Designing an antibody Fv against ribosome-binding factor A

A phenylalanine at the end of a strand is the only aromatic residue in this site on ribosome-binding factor A from the Parcubacteria group. Around it lie small and aliphatic side chains, and nearby are helices rich in aspartate and glutamate. The binder is an antibody Fv. All structures here are models, and every verdict on whether binding strengthens, weakens or holds comes from computation rather than measurement.

Target, possibly one domain of the protein: MSERMVKVNELILQQLGGVINEEVEFPAGALATIVSVSTSPDLHYAQVKLSVFPEDQADYVVHKMNLLAKRLQAALAEKIVLRNLPKLKFVLDKSEDQAEDIERVLDRIKAELGE

Starting design: VH: QVQLQQSGPGLVKPSGTLSLTCAVSGASISRILFLSWVRQSPGRGLEWIGGIFNGENTQYSPSLKSRVTMSVDQPKNQFSLHLTSVTAADTAVYYCARHRYKIAYWGQGTLVTVSS VL: DIQLTQSPSSLSVSVGDRVTITCRASQATGKSLAWYQQKPGKAPKLLLYAGDKLASGVPSRFSGSGSGTDFTLTISSLQPEDFATYYCQHVSAISFFGGGTKVEIK

Predicted complex (target, then binder):
Amino acid sequence: MSERMVKVNELILQQLGGVINEEVEFPAGALATIVSVSTSPDLHYAQVKLSVFPEDQADYVVHKMNLLAKRLQAALAEKIVLRNLPKLKFVLDKSEDQAEDIERVLDRIKAELGE
Amino acid sequence: QVQLQQSGPGLVKPSGTLSLTCAVSGASISRILFLSWVRQSPGRGLEWIGGIFNGENTQYSPSLKSRVTMSVDQPKNQFSLHLTSVTAADTAVYYCARHRYKIAYWGQGTLVTVSS
Amino acid sequence: DIQLTQSPSSLSVSVGDRVTITCRASQATGKSLAWYQQKPGKAPKLLLYAGDKLASGVPSRFSGSGSGTDFTLTISSLQPEDFATYYCQHVSAISFFGGGTKVEIK
């Protein structure tokens, strides 16, 4: 990933966090935060990974954020200047689950190969 | 495997501060969705004290909020509880706990007695 | 604040019995409710999450139902290892536990 794209991702992450705090109300008892932003090199879209608690609220929160994506993009446009401002796509961050899955897969492979 | 190992003094004087630490192994605290402290006293069952969302956002039980703080030491991968102005009513077994999807991990528990 | 009322507070039952424990929330919780089993001297063990979903490694004789304010834990055929205290928890940014239900041998 280029230094330019790292800076773009960091800028979007920082500013989008503030936009979400100002524009979005989550269900009572739900917590959400941005874990990471991945912007395409052409600046047409950005994937925003969210962490959501409790986990049974995750699908609802992600869905709501995607329904608000155009409004959030417009609010973001007031805070940053880029050649193109990307369309936002929100997804649930599953890195905690994925990290354990990878370790289990590696352990199974090690057992199979090490016999 | 994620493990939660508790440490801290088991005896605290009245009006003092209860301080406990939960050392996390097997995962970084910054990547854990929710870590919490729970206590259990003979007369009151399980009581949620508070927790930390994604290593940064602390939440406290309304009944304890004025006396409780929690903190994370990221270099040491430790999660700590501080409860001030303790009385005999704070005598309990204290647990740190991690909630994740289909699994909950619990520390071994620490009996803290508030006595002169 | 959400208060959780478990019923009954205790049960005397025999191996093989069907056991039903209820948890009633003072406000709607959606499906944000978990169930725990606790044996003396041990930390609680997660049985169910999200109201009705079975936690890892929990036998299928345990099941859950409900949403909103009224939730039920069912043990279809009680085994000797199931004598324990059971707790419900509203799982939220600010969380609360029920008072517990002790399941005892008759």
């Amino acid at each position: 990933m280029s230094e330019r794209m790292v800076k773009v991702n960091e800028l979007i992450l920082q500013q989008l966090g503030g936009v979400i705090n100002e524009e979005v109300e989550f269900p009572a008892g739900a917590l959400a935060t941005i874990v990471s932003v991945s912007t395409s090199p052409d600046l047409h879209y950005a994937q925003v990974k969210l962490s959501v608690f409790p986990e049974d609220q995750a699908d609802y929160v992600v869905h709501k954020m995607n329904l608000l994506a155009k409004r959030l993009q417009a609010a973001l446009a007031e805070k940053i200047v880029l050649r193109n401002l990307p369309k936002l796509k929100f997804v649930l961050d599953k890195s905690e689950d994925q990290a354990e899955d990878i370790e289990r897969v590696l352990d199974r492979i090690k057992a199979e190969l090490g016999e | 495997q994620v493990q939660l190992q508790q440490s801290g003094p088991g005896l605290v004087k009245p009006s003092g501060t209860l301080s406990l630490t939960c050392a996390v192994s097997g995962a970084s605290i910054s990547r854990i969705l929710f870590l919490s402290w729970v206590r259990q006293s003979p007369g009151r069952g399980l009581e949620w004290i508070g927790g930390i969302f994604n290593g940064e956002n602390t939440q406290y039980s309304p009944s304890l909020k004025s006396r409780v703080t929690m903190s994370v030491d990221q270099p040491k991968n430790q999660f700590s509880l501080h409860l001030t102005s303790v009385t005999a009513a704070d005598t309990a077994v204290y647990y740190c706990a991690r909630h994740r999807y289909k699994i909950a991990y619990w520390g071994q528990g620490t009996l803290v007695t508030v006595s002169s | 604040d959400i208060q959780l009322t478990q019923s009954p507070s205790s049960l005397s039952v025999s191996v093989g019995d069907r056991v039903t424990i209820t948890c009633r929330a003072s406000q709607a919780t959606g499906k944000s409710l978990a169930w725990y089993q606790q044996k003396p001297g041990k930390a609680p063990k997660l049985l169910l999450y999200a109201g009705d979903k079975l936690a890892s490694g929990v036998p299928s004789r345990f099941s859950g139902s409900g949403s909103g304010t009224d939730f039920t834990l069912t043990i279809s055929s009680l085994q000797p290892e199931d004598f324990a205290t059971y707790y419900c928890q509203h799982v939220s940014a600010i969380s609360f536990f029920g008072g517990g239900t002790k399941v005892e041998i008759k």

Residues are numbered sequentially along each chain, not by an antibody scheme. Binder residues are marked heavy or light, which matters because the target and the heavy chain each have an F53. Every variant is compared with the parent, the best design so far.

In the starting model, heavy L33, F34 and F53 and light V91 surround target F53. Heavy R98 and R100 form salt bridges with target E96 and D97, respectively, while the light chain hydrogen-bonds to target G29 and D56.

What happens with heavy F53V/N54D/R100Q, which alters CDR-H2 and CDR-H3?

Prediction: The variant is predicted to bind far more weakly. In the parent, heavy F53 spans target L31 to T33 and S51 to F53, heavy N54 rests against target T33, and heavy R100 pairs with target D97. Valine offers less surface, aspartate adds a negative charge and glutamine removes a positive one. The variant cannot be placed reliably on the target, and any of the three could be responsible.

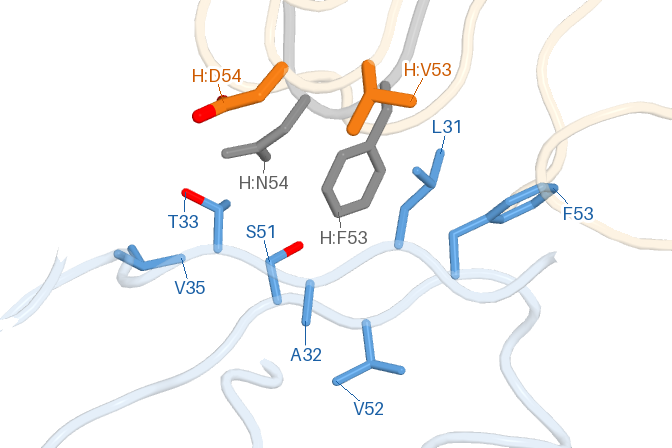
Heavy F53V/N54D laid onto the parent's pose near target L31, T33 and F53, with old side chains gray, new ones orange and target residues blue. In every panel, a dashed line is a polar contact in that particular model; the text counts only contacts that most of the models share.

How does heavy F53I/Y101K fare together with light A93Y?

Prediction: Predicted affinity falls sharply. Isoleucine keeps heavy 53 hydrophobic but gives up the flat ring, and lysine replaces a CDR-H3 tyrosine that lies against target E55. Light A93, in CDR-L3, sits close enough to target G29 for a backbone hydrogen bond, so a tyrosine may not fit there. With no dependable pose, these remain possibilities.

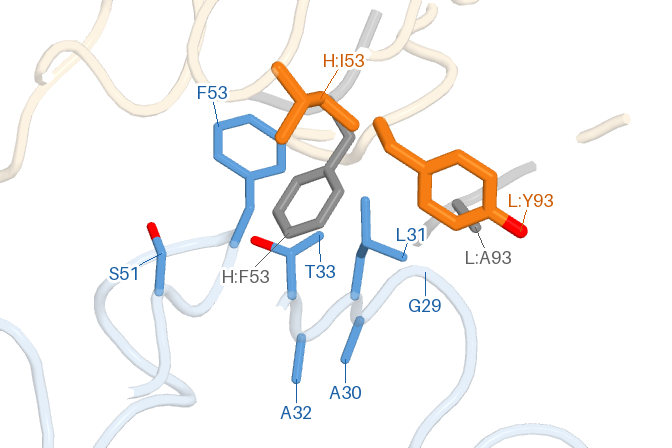
Heavy F53I and light A93Y near target G29, L31, T33 and F53.

What does heavy F34G do on its own in CDR-H1?

Prediction: It is predicted to be severely damaging. The parent's ring presses against target F53, whereas glycine has no side chain and makes the backbone more flexible. No convincing complex emerges. Because this is a single substitution, the loss belongs to heavy 34, probably through missing nonpolar contact, a less well supported loop, or both.

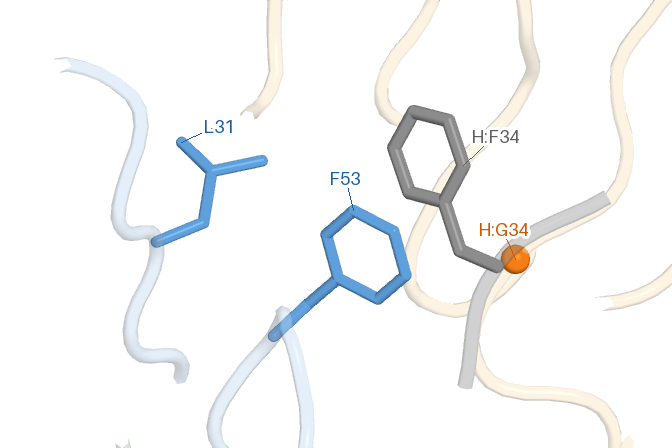
Heavy F34G beside target L31 and F53.

What follows from heavy R100I/Y101V with light V91T?

Prediction: The modelled interface deteriorates greatly. Heavy R100 and Y101 reach target E96, D97 and E55 in the parent, and short, branched hydrocarbons seem poor partners for that acidic surface. Light V91T also puts a hydroxyl where valine meets target F53. The variant's position is too uncertain to show which change matters most.

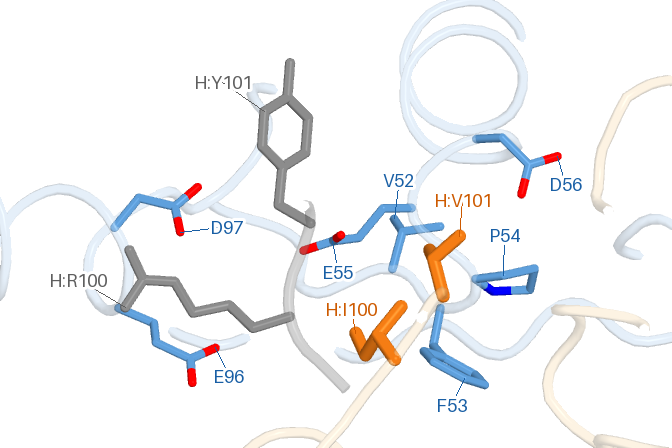
Heavy R100I/Y101V laid onto the parent's pose near target E55, E96 and D97.

Consider heavy F34V/Q59S/R100Y. What is the effect of changing all three heavy loops?

Prediction: Predicted affinity is much lower, and the model finds no settled arrangement. Valine shrinks the side chain against target F53, serine shortens the one against target L31, and tyrosine cannot reproduce the salt bridge to target D97. The loss may well have several sources.

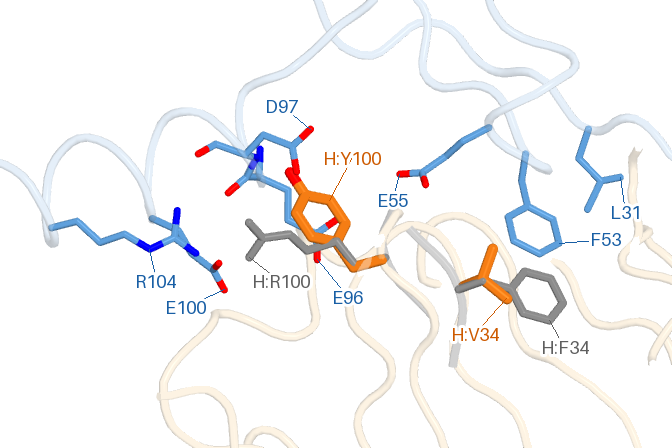
Heavy F34V and R100Y laid onto the parent's pose near target F53, E96 and D97.

What about light S32N, a polar exchange in CDR-L1?

Prediction: This variant is predicted to bind more weakly. The serine hydrogen-bonds to target D56. Asparagine can also donate hydrogen bonds, but its amide is bulkier and extends farther than a hydroxyl. A geometric mismatch is plausible, although there is no trustworthy pose to confirm it.

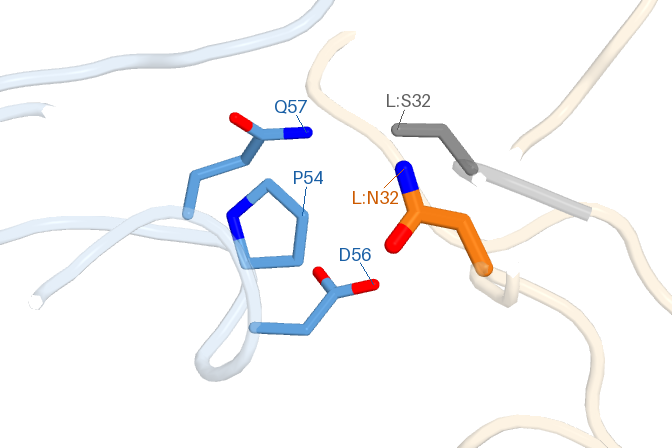
Light S32N near target P54, D56 and Q57.

How do heavy F53L/I103L and light S92T behave in combination?

Prediction: Predicted affinity falls. Leucine replaces the broad ring of heavy F53 on the target's strands. In the parent, heavy I103 only grazes target R104, and light S92 hydrogen-bonds to the backbone of target G29, where threonine brings an extra methyl group. Each exchange looks conservative, yet together they leave the binding mode unresolved.

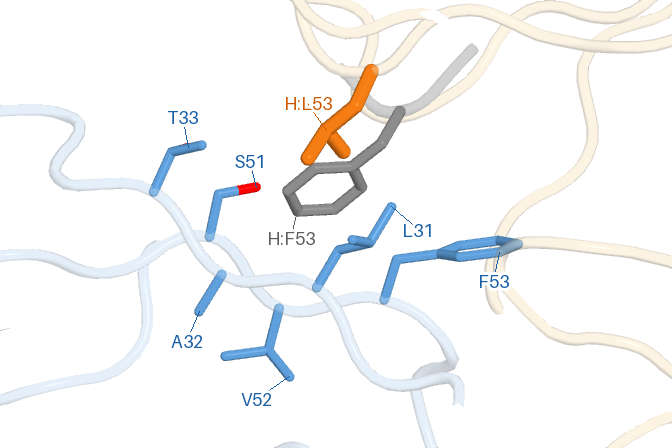
Heavy F53L beside target L31, A32, T33 and F53.

What is the result of heavy L33I/F34M plus light A93T?

Prediction: The combination is predicted to be damaging. Heavy L33 and F34 both contact target F53 in the parent, and L33 also makes a backbone hydrogen bond to target E96. Their replacements stay nonpolar but differ in shape, while threonine adds a branch next to target G29 and L31. Hydrophobicity alone may not be enough, though no reliable complex is available to check.

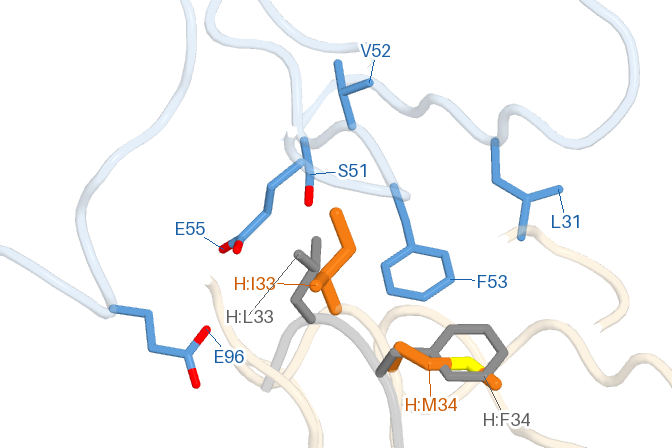
Heavy L33I/F34M laid onto the parent's pose near target F53, E55 and E96.

What does heavy N57Q/K102R do?

Prediction: Predicted affinity rises, and this variant becomes the parent. Heavy 57, in CDR-H2, only brushes target L31 with either amide. Heavy 102, in CDR-H3, makes no consistent target contact as lysine or arginine in this comparison. The contacts do not explain the gain, and neither substitution can be credited separately.

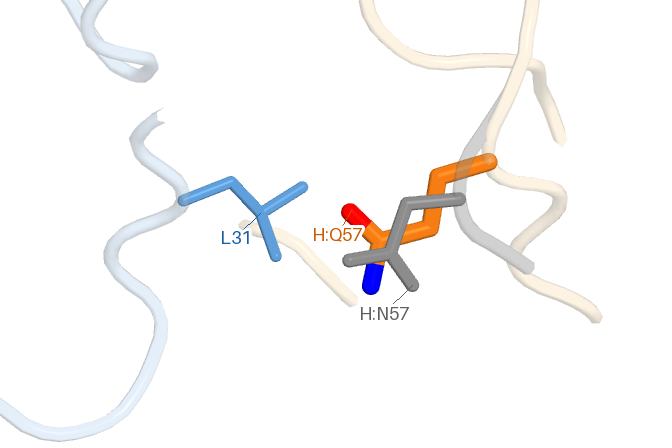
Heavy N57Q near target L31.

What happens when heavy N54D is made alone?

Prediction: The modelled interface deteriorates drastically, leaving no credible pose. Asparagine lies against target T33. Aspartate is almost the same size, but it is charged and lacks the amide's hydrogen-bond donor, so chemistry is a likelier cause than bulk. This substitution could by itself account for the earlier loss with heavy F53V/N54D/R100Q, though that does not clear the other two.

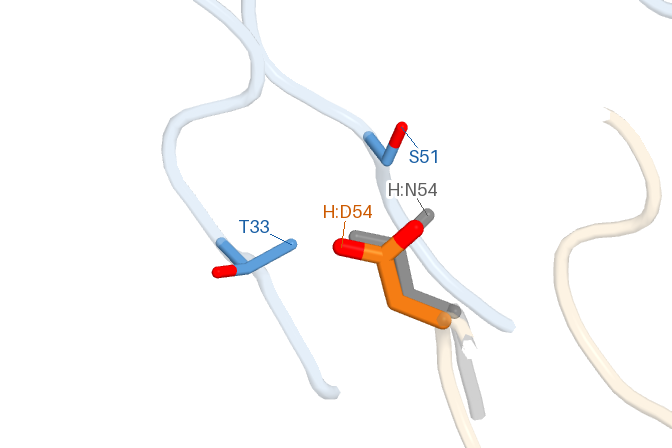
Heavy N54D near target T33 and S51.

How does heavy F34Y/T58I compare with the parent?

Prediction: The pair is predicted to be tolerated, with about the same affinity, and the parent is kept. Tyrosine preserves the ring contact with target F53, while heavy 58 in CDR-H2 has no regular contact before or after. Elsewhere, gains such as a hydrogen bond from heavy Y105 to target E100 accompany losses such as heavy Q59 leaving target L31. Heavy 34 appears to have room for a hydroxyl.

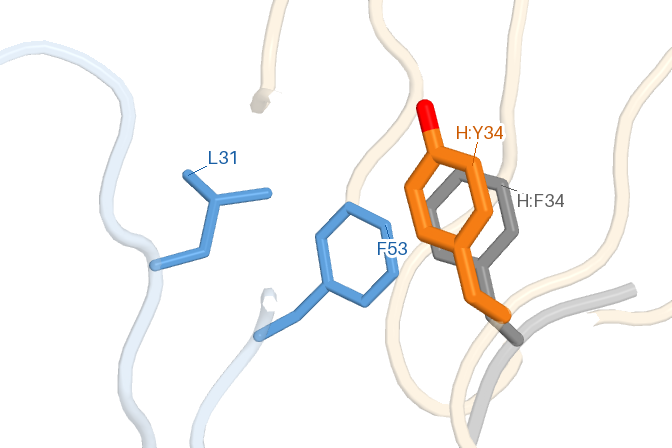
Heavy F34Y beside target L31 and F53.

What comes of heavy I32N/R102H, in CDR-H1 and CDR-H3?

Prediction: It is predicted to bind much more weakly. Heavy I32 has only a glancing contact with target E96, whereas the asparagine hydrogen-bonds to target S51 and D93. However, neighboring heavy L33 loses its contacts with target V52, F53 and E55, so the new bonds may come at the cost of nonpolar packing. Histidine at heavy 102 makes no lasting contact, but it largely removes a positive charge near an acidic target, which could also contribute.

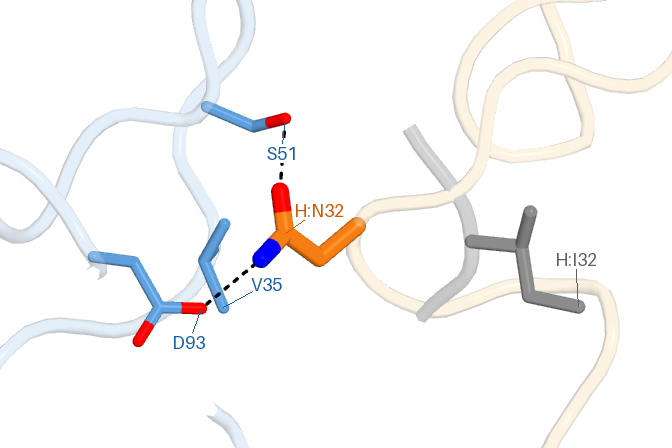
Heavy I32N near target V35, S51 and D93, with the old binder laid onto the new pose.

What is the effect of heavy Q59F in CDR-H2?

Prediction: The variant is predicted to bind more tightly and is adopted as the parent. Both side chains touch target L31, but phenylalanine presents a broad nonpolar face that probably suits leucine better than an amide does. Heavy F34 now also reaches target L31, heavy Y101 reaches target D97, and light V91 reaches target P54. These gains apparently outweigh the contacts lost between heavy L33 and target E55 and between heavy F53 and target S51.

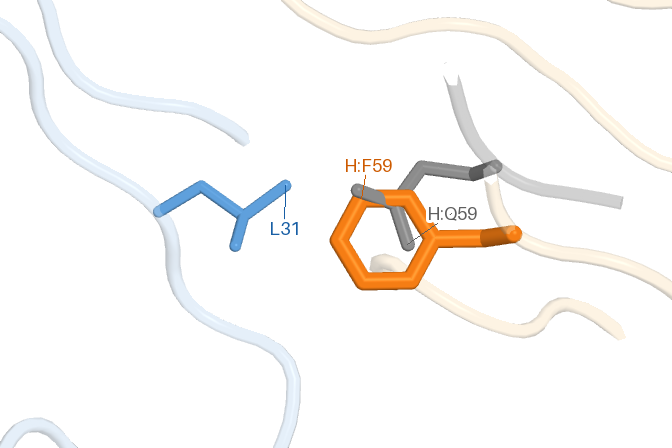
Heavy Q59F beside target L31.

What if heavy R102K restores the original lysine?

Prediction: Predicted affinity is essentially unchanged, so arginine stays. In the current parent's model, heavy R102 forms salt bridges with target D97 and D101 while sitting near the like-charged target R104. Lysine keeps that unfavorable neighbor and loses the bridges, with no evident penalty. Those bridges therefore seem to add little, and either basic residue serves.

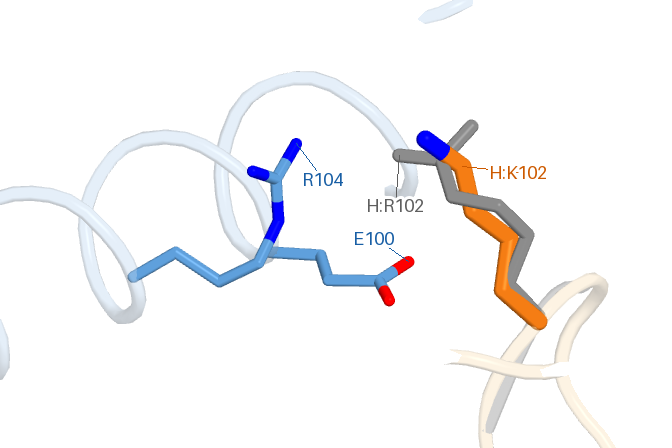
Heavy R102K near target E100 and R104, with the old binder laid onto the new pose.

How does heavy F34L/F53W fare?

Prediction: Predicted affinity drops steeply. Tryptophan touches the same target residues as heavy F53 does, namely L31, A32, T33 and F53. Leucine at heavy 34 keeps target F53 but loses target L31. Heavy L33 also shifts away from target S51 and F53 toward T33. Shrinking one side chain and enlarging another may distort the cluster, but their separate effects are unknown.

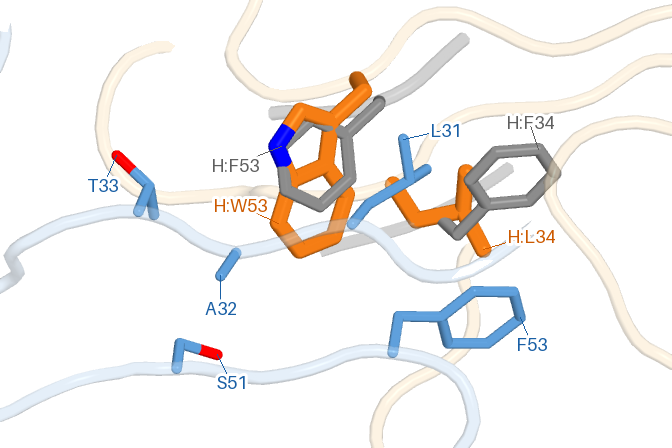
Heavy F34L/F53W near target L31, T33 and F53.

What happens with heavy L33I/F53M/R100S?

Prediction: These substitutions are predicted to be highly damaging. Isoleucine reshapes the side chain against target S51 and F53, methionine replaces a rigid ring on the strands with a flexible chain, and serine removes the long, positive side chain beside target E96. The complex is too poorly defined to divide the blame.

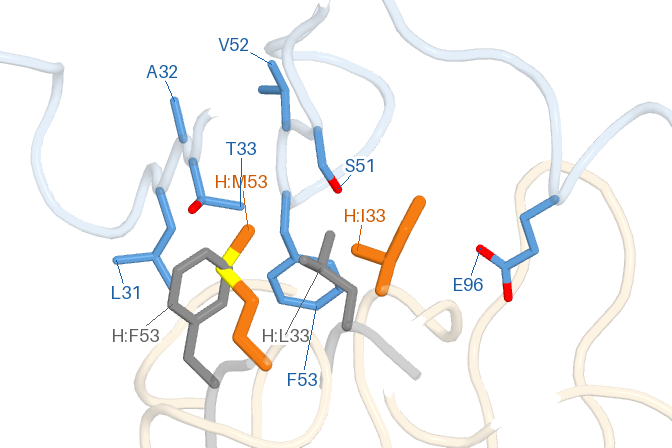
Heavy L33I/F53M near target L31, S51 and F53.

What does heavy I29V/F34Y/I103F do?

Prediction: The modelled interface improves, and all three substitutions are carried forward. Heavy 29 in CDR-H1 makes no persistent contact in either form. Heavy Y34 keeps target F53 but no longer reaches L31. At heavy 103, isoleucine touches only target E100, while phenylalanine lies across E100, D101 and R104, and heavy Y105 gains contact with target E100. A ring can rest on the hydrocarbon portions of charged side chains, so wider coverage of this helix is a plausible explanation, although I103F is never tested alone.

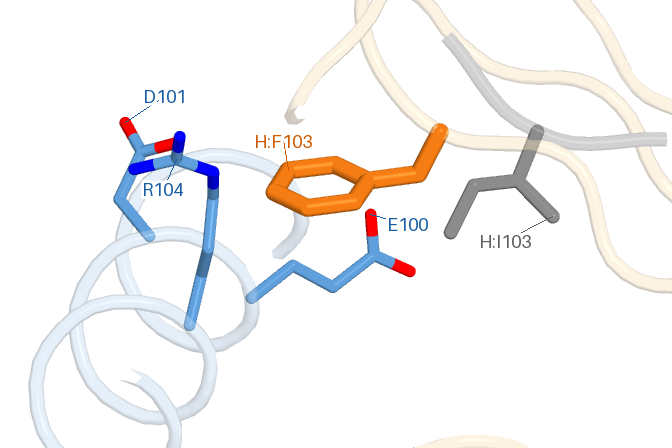
Heavy I103F beside target E100, D101 and R104.

This variant is the best overall. It carries heavy I29V/F34Y/N57Q/Q59F/K102R/I103F with an unchanged light chain. It is predicted to bind far more tightly than the starting design, and its interface is modelled with moderate confidence.

Final design: VH: QVQLQQSGPGLVKPSGTLSLTCAVSGASVSRILYLSWVRQSPGRGLEWIGGIFNGEQTFYSPSLKSRVTMSVDQPKNQFSLHLTSVTAADTAVYYCARHRYRFAYWGQGTLVTVSS VL: DIQLTQSPSSLSVSVGDRVTITCRASQATGKSLAWYQQKPGKAPKLLLYAGDKLASGVPSRFSGSGSGTDFTLTISSLQPEDFATYYCQHVSAISFFGGGTKVEIK

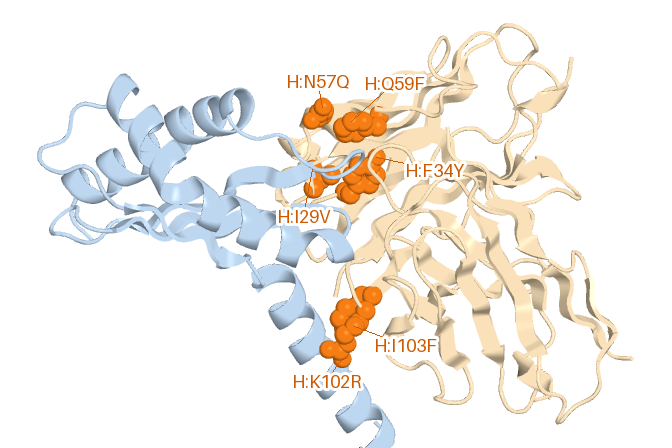
The whole final complex, with the target pale blue, the binder pale orange and side chains that differ from the start shown as orange spheres.

The predictions favor a closely fitted nonpolar cluster around target F53 and L31. That means phenylalanine or tyrosine at heavy 34 and phenylalanine at heavy 59, supported by heavy L33, heavy F53 and light V91. Every variant replacing one of those three supporting residues has lower predicted affinity, although each also carries other substitutions.

Along the acidic helices, the predictions favor keeping heavy R98 and R100 near target E96, heavy Y101 against target E55, and either basic residue at heavy 102. Phenylalanine at heavy 103 appears to suit target E100, D101 and R104. The polar contacts call for a neutral amide at heavy 54 beside target T33 and a serine at light 32 beside target D56, while small light A93 stays close to target G29.

The clearest things to avoid, each predicted to weaken binding on its own, are glycine at heavy 34, aspartate at heavy 54 and asparagine at light 32. More tentatively, the models argue against removing the charge at heavy 100 or gaining hydrogen bonds at the expense of packing around target F53.